Changing a minibinder against a TraR/DksA family regulator

The target is a TraR/DksA family transcriptional regulator from Nannocystis sp.

Target sequence: MALKDDQLKKFRAILEDRRKTLIHQAKKTLESDMVLSPDDRFDEVDQASSEYMQAFSFRLRGREKFLMDKIQLALRKIDEGTYGTCEECEEMIALKRLQARPEAPLCIQCKEAQEKEEAVYAEE

Starting binder: SSSPAEEAKKEKLIKYIERLMKQIQQFADILRIELAAVPGGSLEAQKIENELKDLENQIRILTQILKKVLAAQ

All structures and outcomes here come from computational prediction, not from experiment.

1. In silico, Q to R at position 58 should lower affinity sharply. Q58, on the binder's second helix, rests against target F56, and with arginine no reliable complex emerges. Target R59 and R63 are nearby, so repulsion between positive charges is a plausible cause.

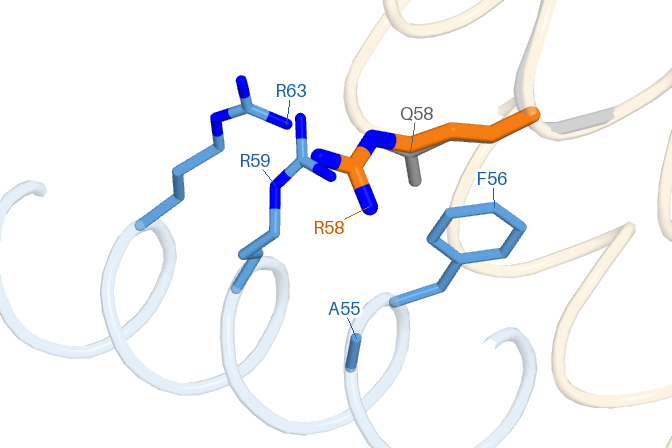
Q to R at position 58, overlaid on the earlier pose near target F56, R59 and R63, with the old side chain gray, the new one orange and target residues blue. These views use one predicted model apiece and draw its polar contacts as dashes; the discussion ignores those that don't recur across predictions.

2. Should the binder carry L to F at position 43, its predicted affinity will rise. This second-helix residue keeps its backbone hydrogen bond to target E112 and its contacts with E115 and K116, and now also lies against E112 and A119. The ring probably covers more of the nonpolar surface along that target helix. This candidate becomes the parent sequence.

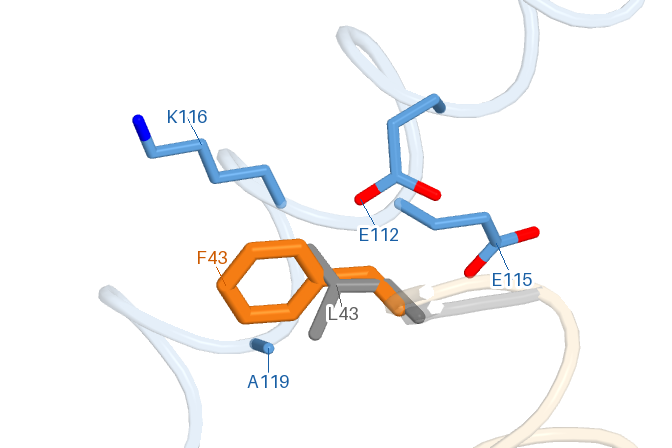
L to F at position 43, with target E112, E115, K116 and A119.

3. Predicted binding, given L to V at position 62, drops steeply. L62 reaches from the second helix to target F56, whereas valine makes no consistent contact. Binder L13 also loses touch with target M53. Valine is likely too short here, and its branching suits a helix less well.

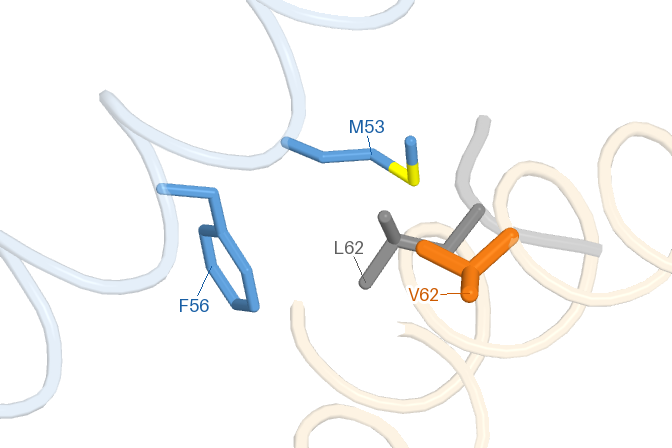
L to V at position 62, with target M53 and F56.

4. S to A at position 1, K to M at position 12 and I to K at position 17, applied together, yield a far looser predicted binder, with no dependable placement. S1 has no lasting target contact. In the first helix, K12 forms a salt bridge with target D40 and a hydrogen bond to the V35 backbone, while I17 touches target M53. Either removing that charge pair or putting a charge against methionine could hurt, but the effects cannot be separated.

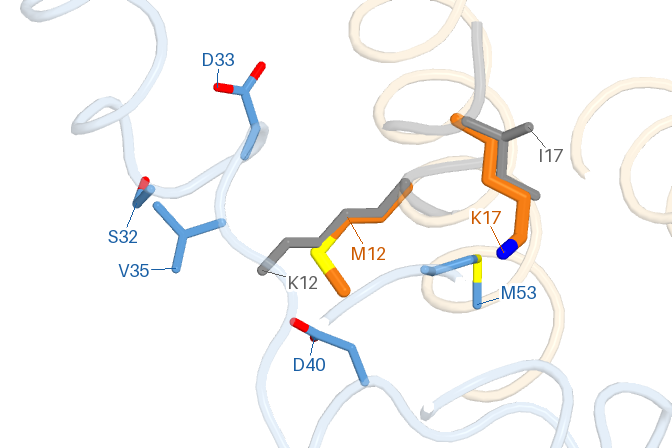
K to M at position 12 and I to K at position 17, overlaid on the earlier pose near target V35, D40 and M53.

5. In silico, F to E at position 43 should weaken binding greatly. The ring's contacts and the backbone hydrogen bond to target E112 disappear, and the new carboxylate sits close to target E115. This acidic stretch apparently wants nonpolar cover rather than another negative charge.

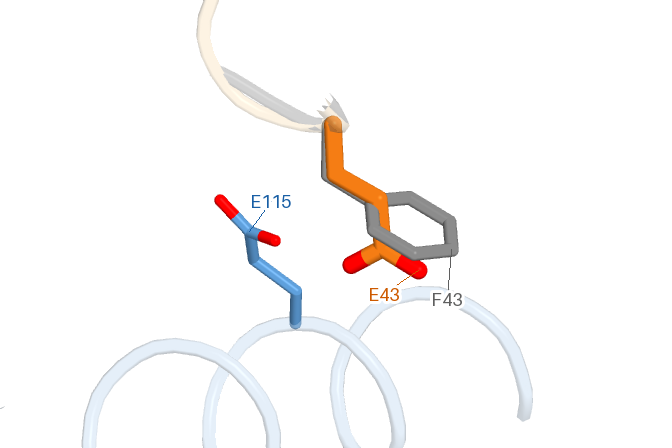
F to E at position 43 beside target E115, with the old binder overlaid on the new pose.

6. Should the binder carry R to W at position 19, I to M at position 30 and A to I at position 72, its modelled affinity will rise. In the first helix, R19 sits near the like charge of target K28, while W19 lies against target T29 and L60. M30 reaches target L67, where I30 had no stable partner. Near the binder's C-terminus, I72 touches target F42 and E44, as alanine did. Less repulsion and more nonpolar contact may both help, though no single change can be credited. All three enter the parent sequence.

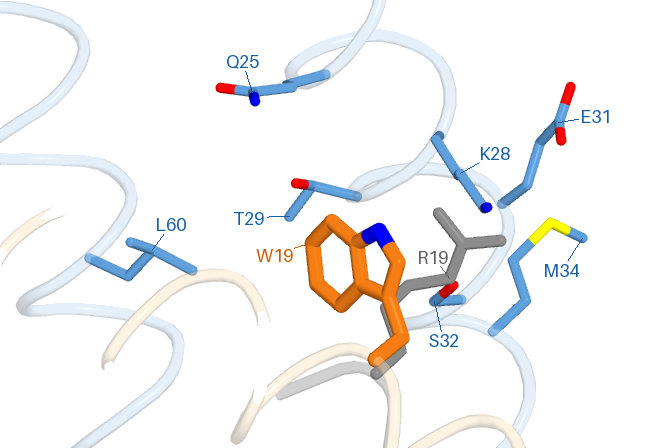
R to W at position 19, with target K28, T29, M34 and L60.

7. Computed binding, given E to Q at position 44, drops sharply, and no trustworthy complex forms. Binder E44, in the second helix, makes a salt bridge with target R97, touches K111 and hydrogen-bonds through the backbone to E112. Glutamine is similar in size but neutral, which suggests that the charge matters in this parent sequence.

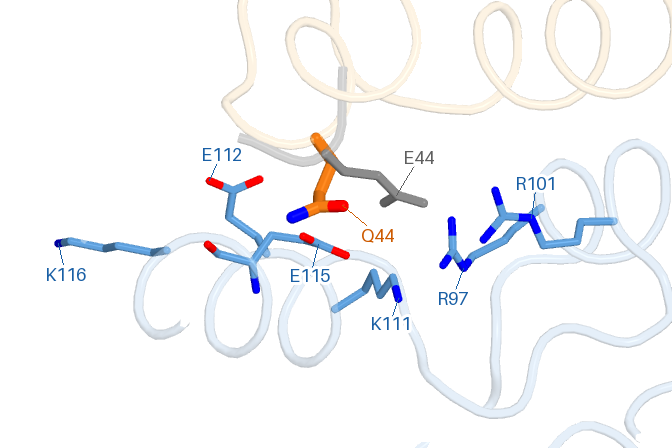
E to Q at position 44, overlaid on the earlier pose near target R97, K111 and E112.

8. K to F at position 9, S to E at position 42 and E to V at position 44 yield a much looser binder in the prediction, again without a reliable arrangement. Binder K9 lies along target D40 and F42 and donates a hydrogen bond to the R41 backbone, which a phenylalanine side chain cannot do. Binder S42, in the loop between the helices, only grazes target E112, so glutamate there might be repelled. Valine cannot pair with target R97. Any of these could contribute.

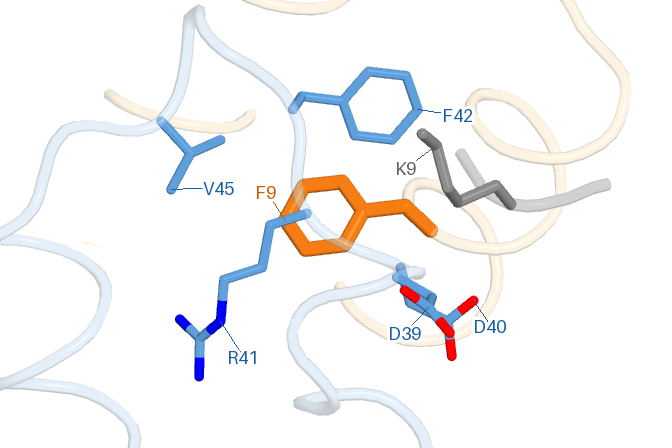
K to F at position 9, overlaid on the earlier pose near target D40, R41 and F42.

9. In silico, Y to Q at position 16 should cut affinity heavily. Y16, in the first helix, nestles against target V35, L36 and M53 and hydrogen-bonds to S57. With glutamine the binder finds no convincing position, probably because a small polar group cannot replace the ring among these hydrophobic residues.

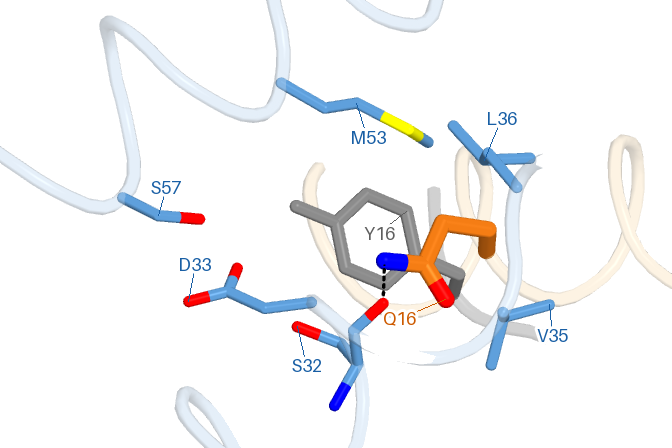
Y to Q at position 16, with target V35, L36, M53 and S57.

10. Should the binder carry Q to R at position 23, its expected affinity will rise. This first-helix residue still touches target Q25 and L60, but trades a hydrogen bond with Q25 for a salt bridge with E64. Neighbouring binder W19 gains a hydrogen bond to target T29. Arginine seems to fit because its long stem can lie along leucine while its tip reaches the acid. The parent sequence takes on R23.

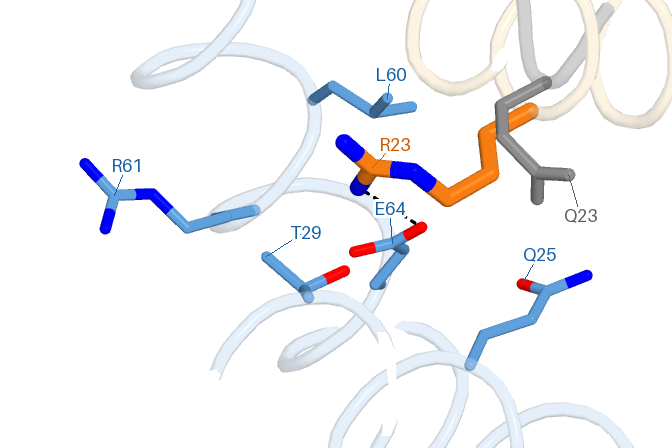
Q to R at position 23, with target Q25, L60 and E64.

11. Modelled binding, given L to F at position 13, I to M at position 17 and L to V at position 20, drops. Along the first helix, F13 keeps target F42 and M53 but exchanges L36 for V45, and M17 retains M53. L20 meets target F56, S57 and L60, whereas V20 only brushes the last two. Binder K9 and K12 also lose hydrogen bonds to the target backbone. The shortened side chain at 20 is a reasonable suspect, but it is not tested alone.

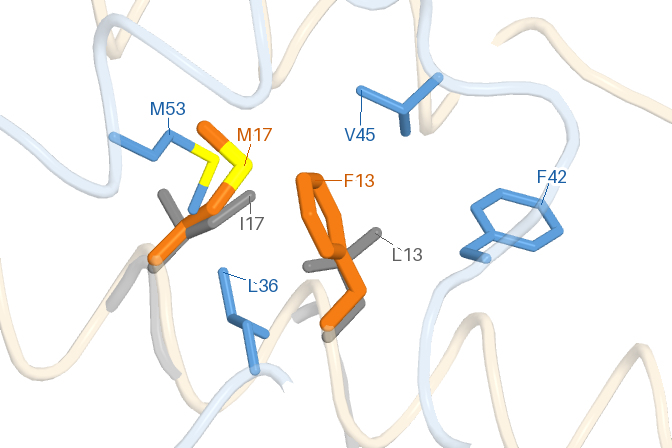
L to F at position 13 and I to M at position 17, with target L36, F42, V45 and M53.

12. K to R at position 9, L to M at position 20 and E to Q at position 44 yield a binder predicted to be roughly equivalent to the parent sequence, which is retained. R9 hydrogen-bonds to the backbone of target D39 instead of R41, and M20 keeps target F56 and S57 while swapping L60 for M53. Q44 loses the R97 salt bridge and touches target I108. Binder E34 now pairs with R97, which may explain why Q44 is tolerated here but not in candidate 7.

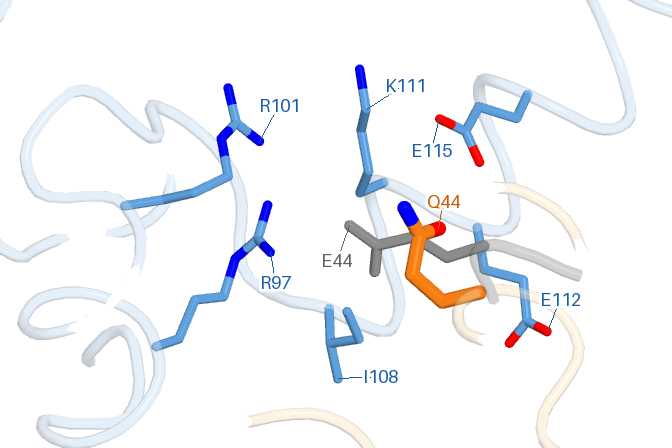
E to Q at position 44, with target R97, I108 and K111.

13. In silico, K to G at position 47 should leave affinity about unchanged, so the parent sequence stays. K47, in the second helix, forms salt bridges with target E115 and E118 but also lies near the positive K111. Glycine loses all of this, while binder E51 and L55 gain contact with target R63. Those salt bridges appear to be dispensable.

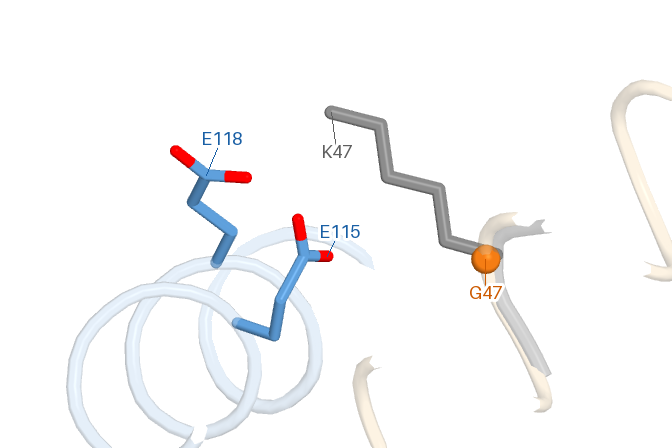
K to G at position 47, with target E115 and E118.

14. Should the binder carry E to Q at position 34, its predicted affinity will hold roughly steady. Both residues, late in the first helix, lean on target R101. Glutamine removes a like-charge encounter with target E103, but perhaps also gives up some attraction to nearby arginines. The parent sequence keeps E34.

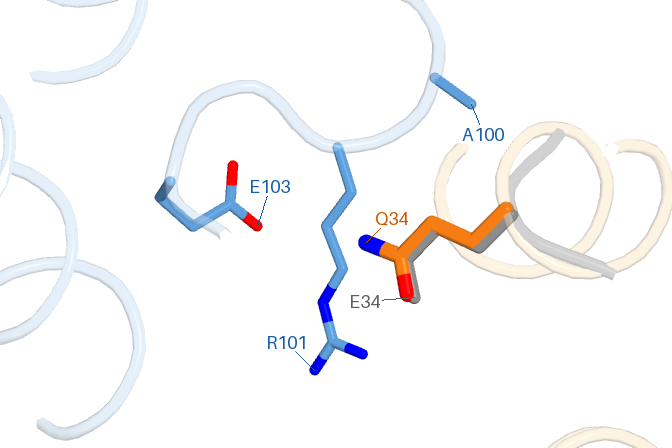
E to Q at position 34, with target R101 and E103.

15. Predicted binding, given R to L at position 23, F to Y at position 43 and I to R at position 72, drops steeply. L23 keeps target Q25 and L60 but loses the E64 salt bridge. Y43 reproduces the contacts of phenylalanine. R72 gains a hydrogen bond to the backbone of target E44 but leaves target F42, as does binder K10, and binder K9 loses its hold on target D40 and R41. The contacts point toward positions 23 and 72, without isolating either.

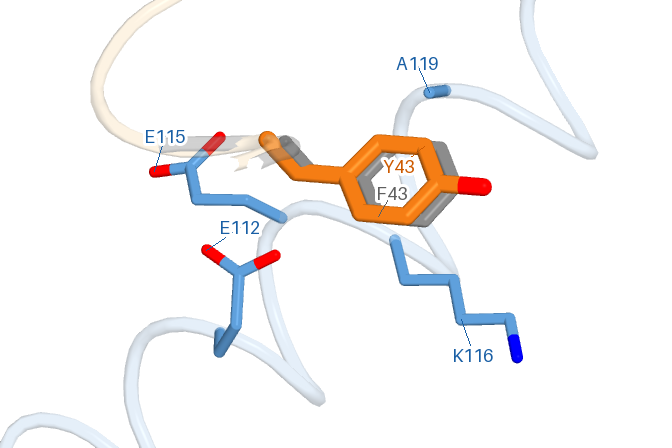
F to Y at position 43, with target E112, E115, K116 and A119.

16. K to M at position 47 yields a far looser binder in the model. Methionine still touches target E115 but cannot form either salt bridge, and distant binder K12 loses contact with target S32 and D33. Since glycine gives up the same salt bridges at no clear cost, the contacts do not explain this result.

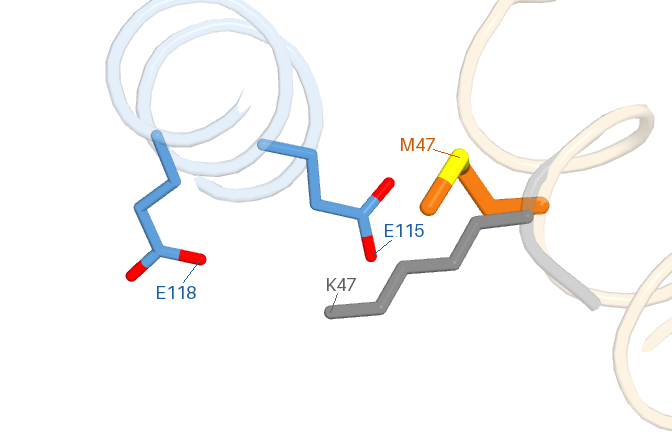
K to M at position 47, with target E115 and E118.

17. In silico, F to I at position 43 should make little difference to affinity. Isoleucine keeps the backbone hydrogen bond and the contacts with target E112, E115 and K116, losing only A119. Neither an aromatic ring nor the reach to A119 therefore seems essential. F43 stays in the parent sequence.

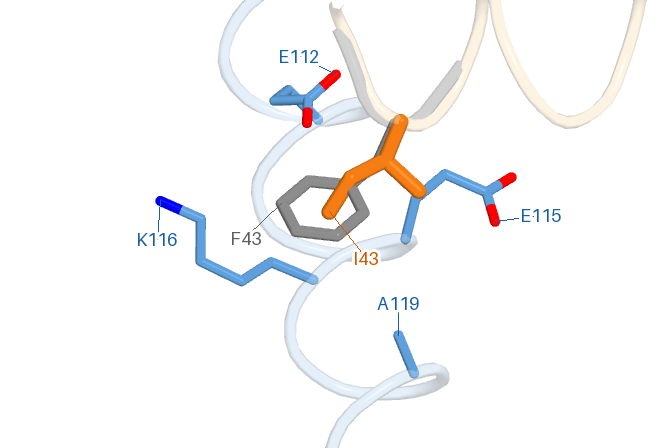
F to I at position 43, with target E112, E115, K116 and A119.

The best design overall is candidate 10, which carries W19, R23, M30, F43 and I72 and is predicted to bind far better than the starting binder.

Final sequence: SSSPAEEAKKEKLIKYIEWLMKRIQQFADMLRIELAAVPGGSFEAQKIENELKDLENQIRILTQILKKVLAIQ

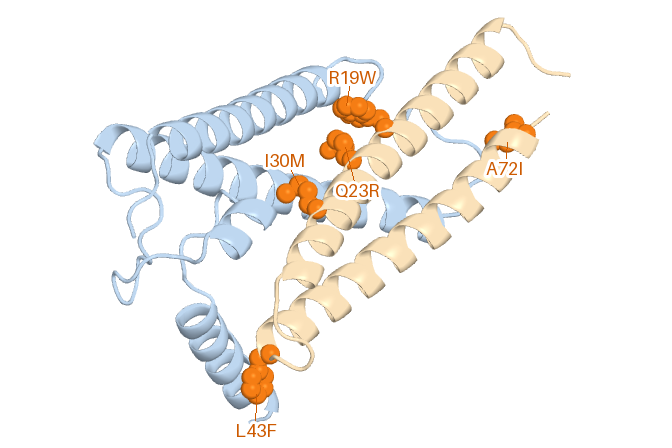
The whole final complex, with the target pale blue, the binder pale orange and side chains that differ from the start as orange spheres.

The predictions favor substantial nonpolar side chains against the target's L36, M53, F56 and L60. Binder Y16 and L62 have the clearest support, with L13, I17 and L20 lining the same surface. At binder position 43, they favor phenylalanine or isoleucine against target E112 to K116. W19, M30 and I72 are supported as a group.

Among charged residues, they favor binder R23 facing target E64 and an acid within reach of target R97, normally binder E44. K9 and K12 hold the target loop around D40, though neither is changed alone. The charges at binder positions 34 and 47 look optional.

The single changes to avoid in the binder are arginine at 58, glutamate at 43, valine at 62, glutamine at 16, glutamine at 44 without other changes and, for unclear reasons, methionine at 47.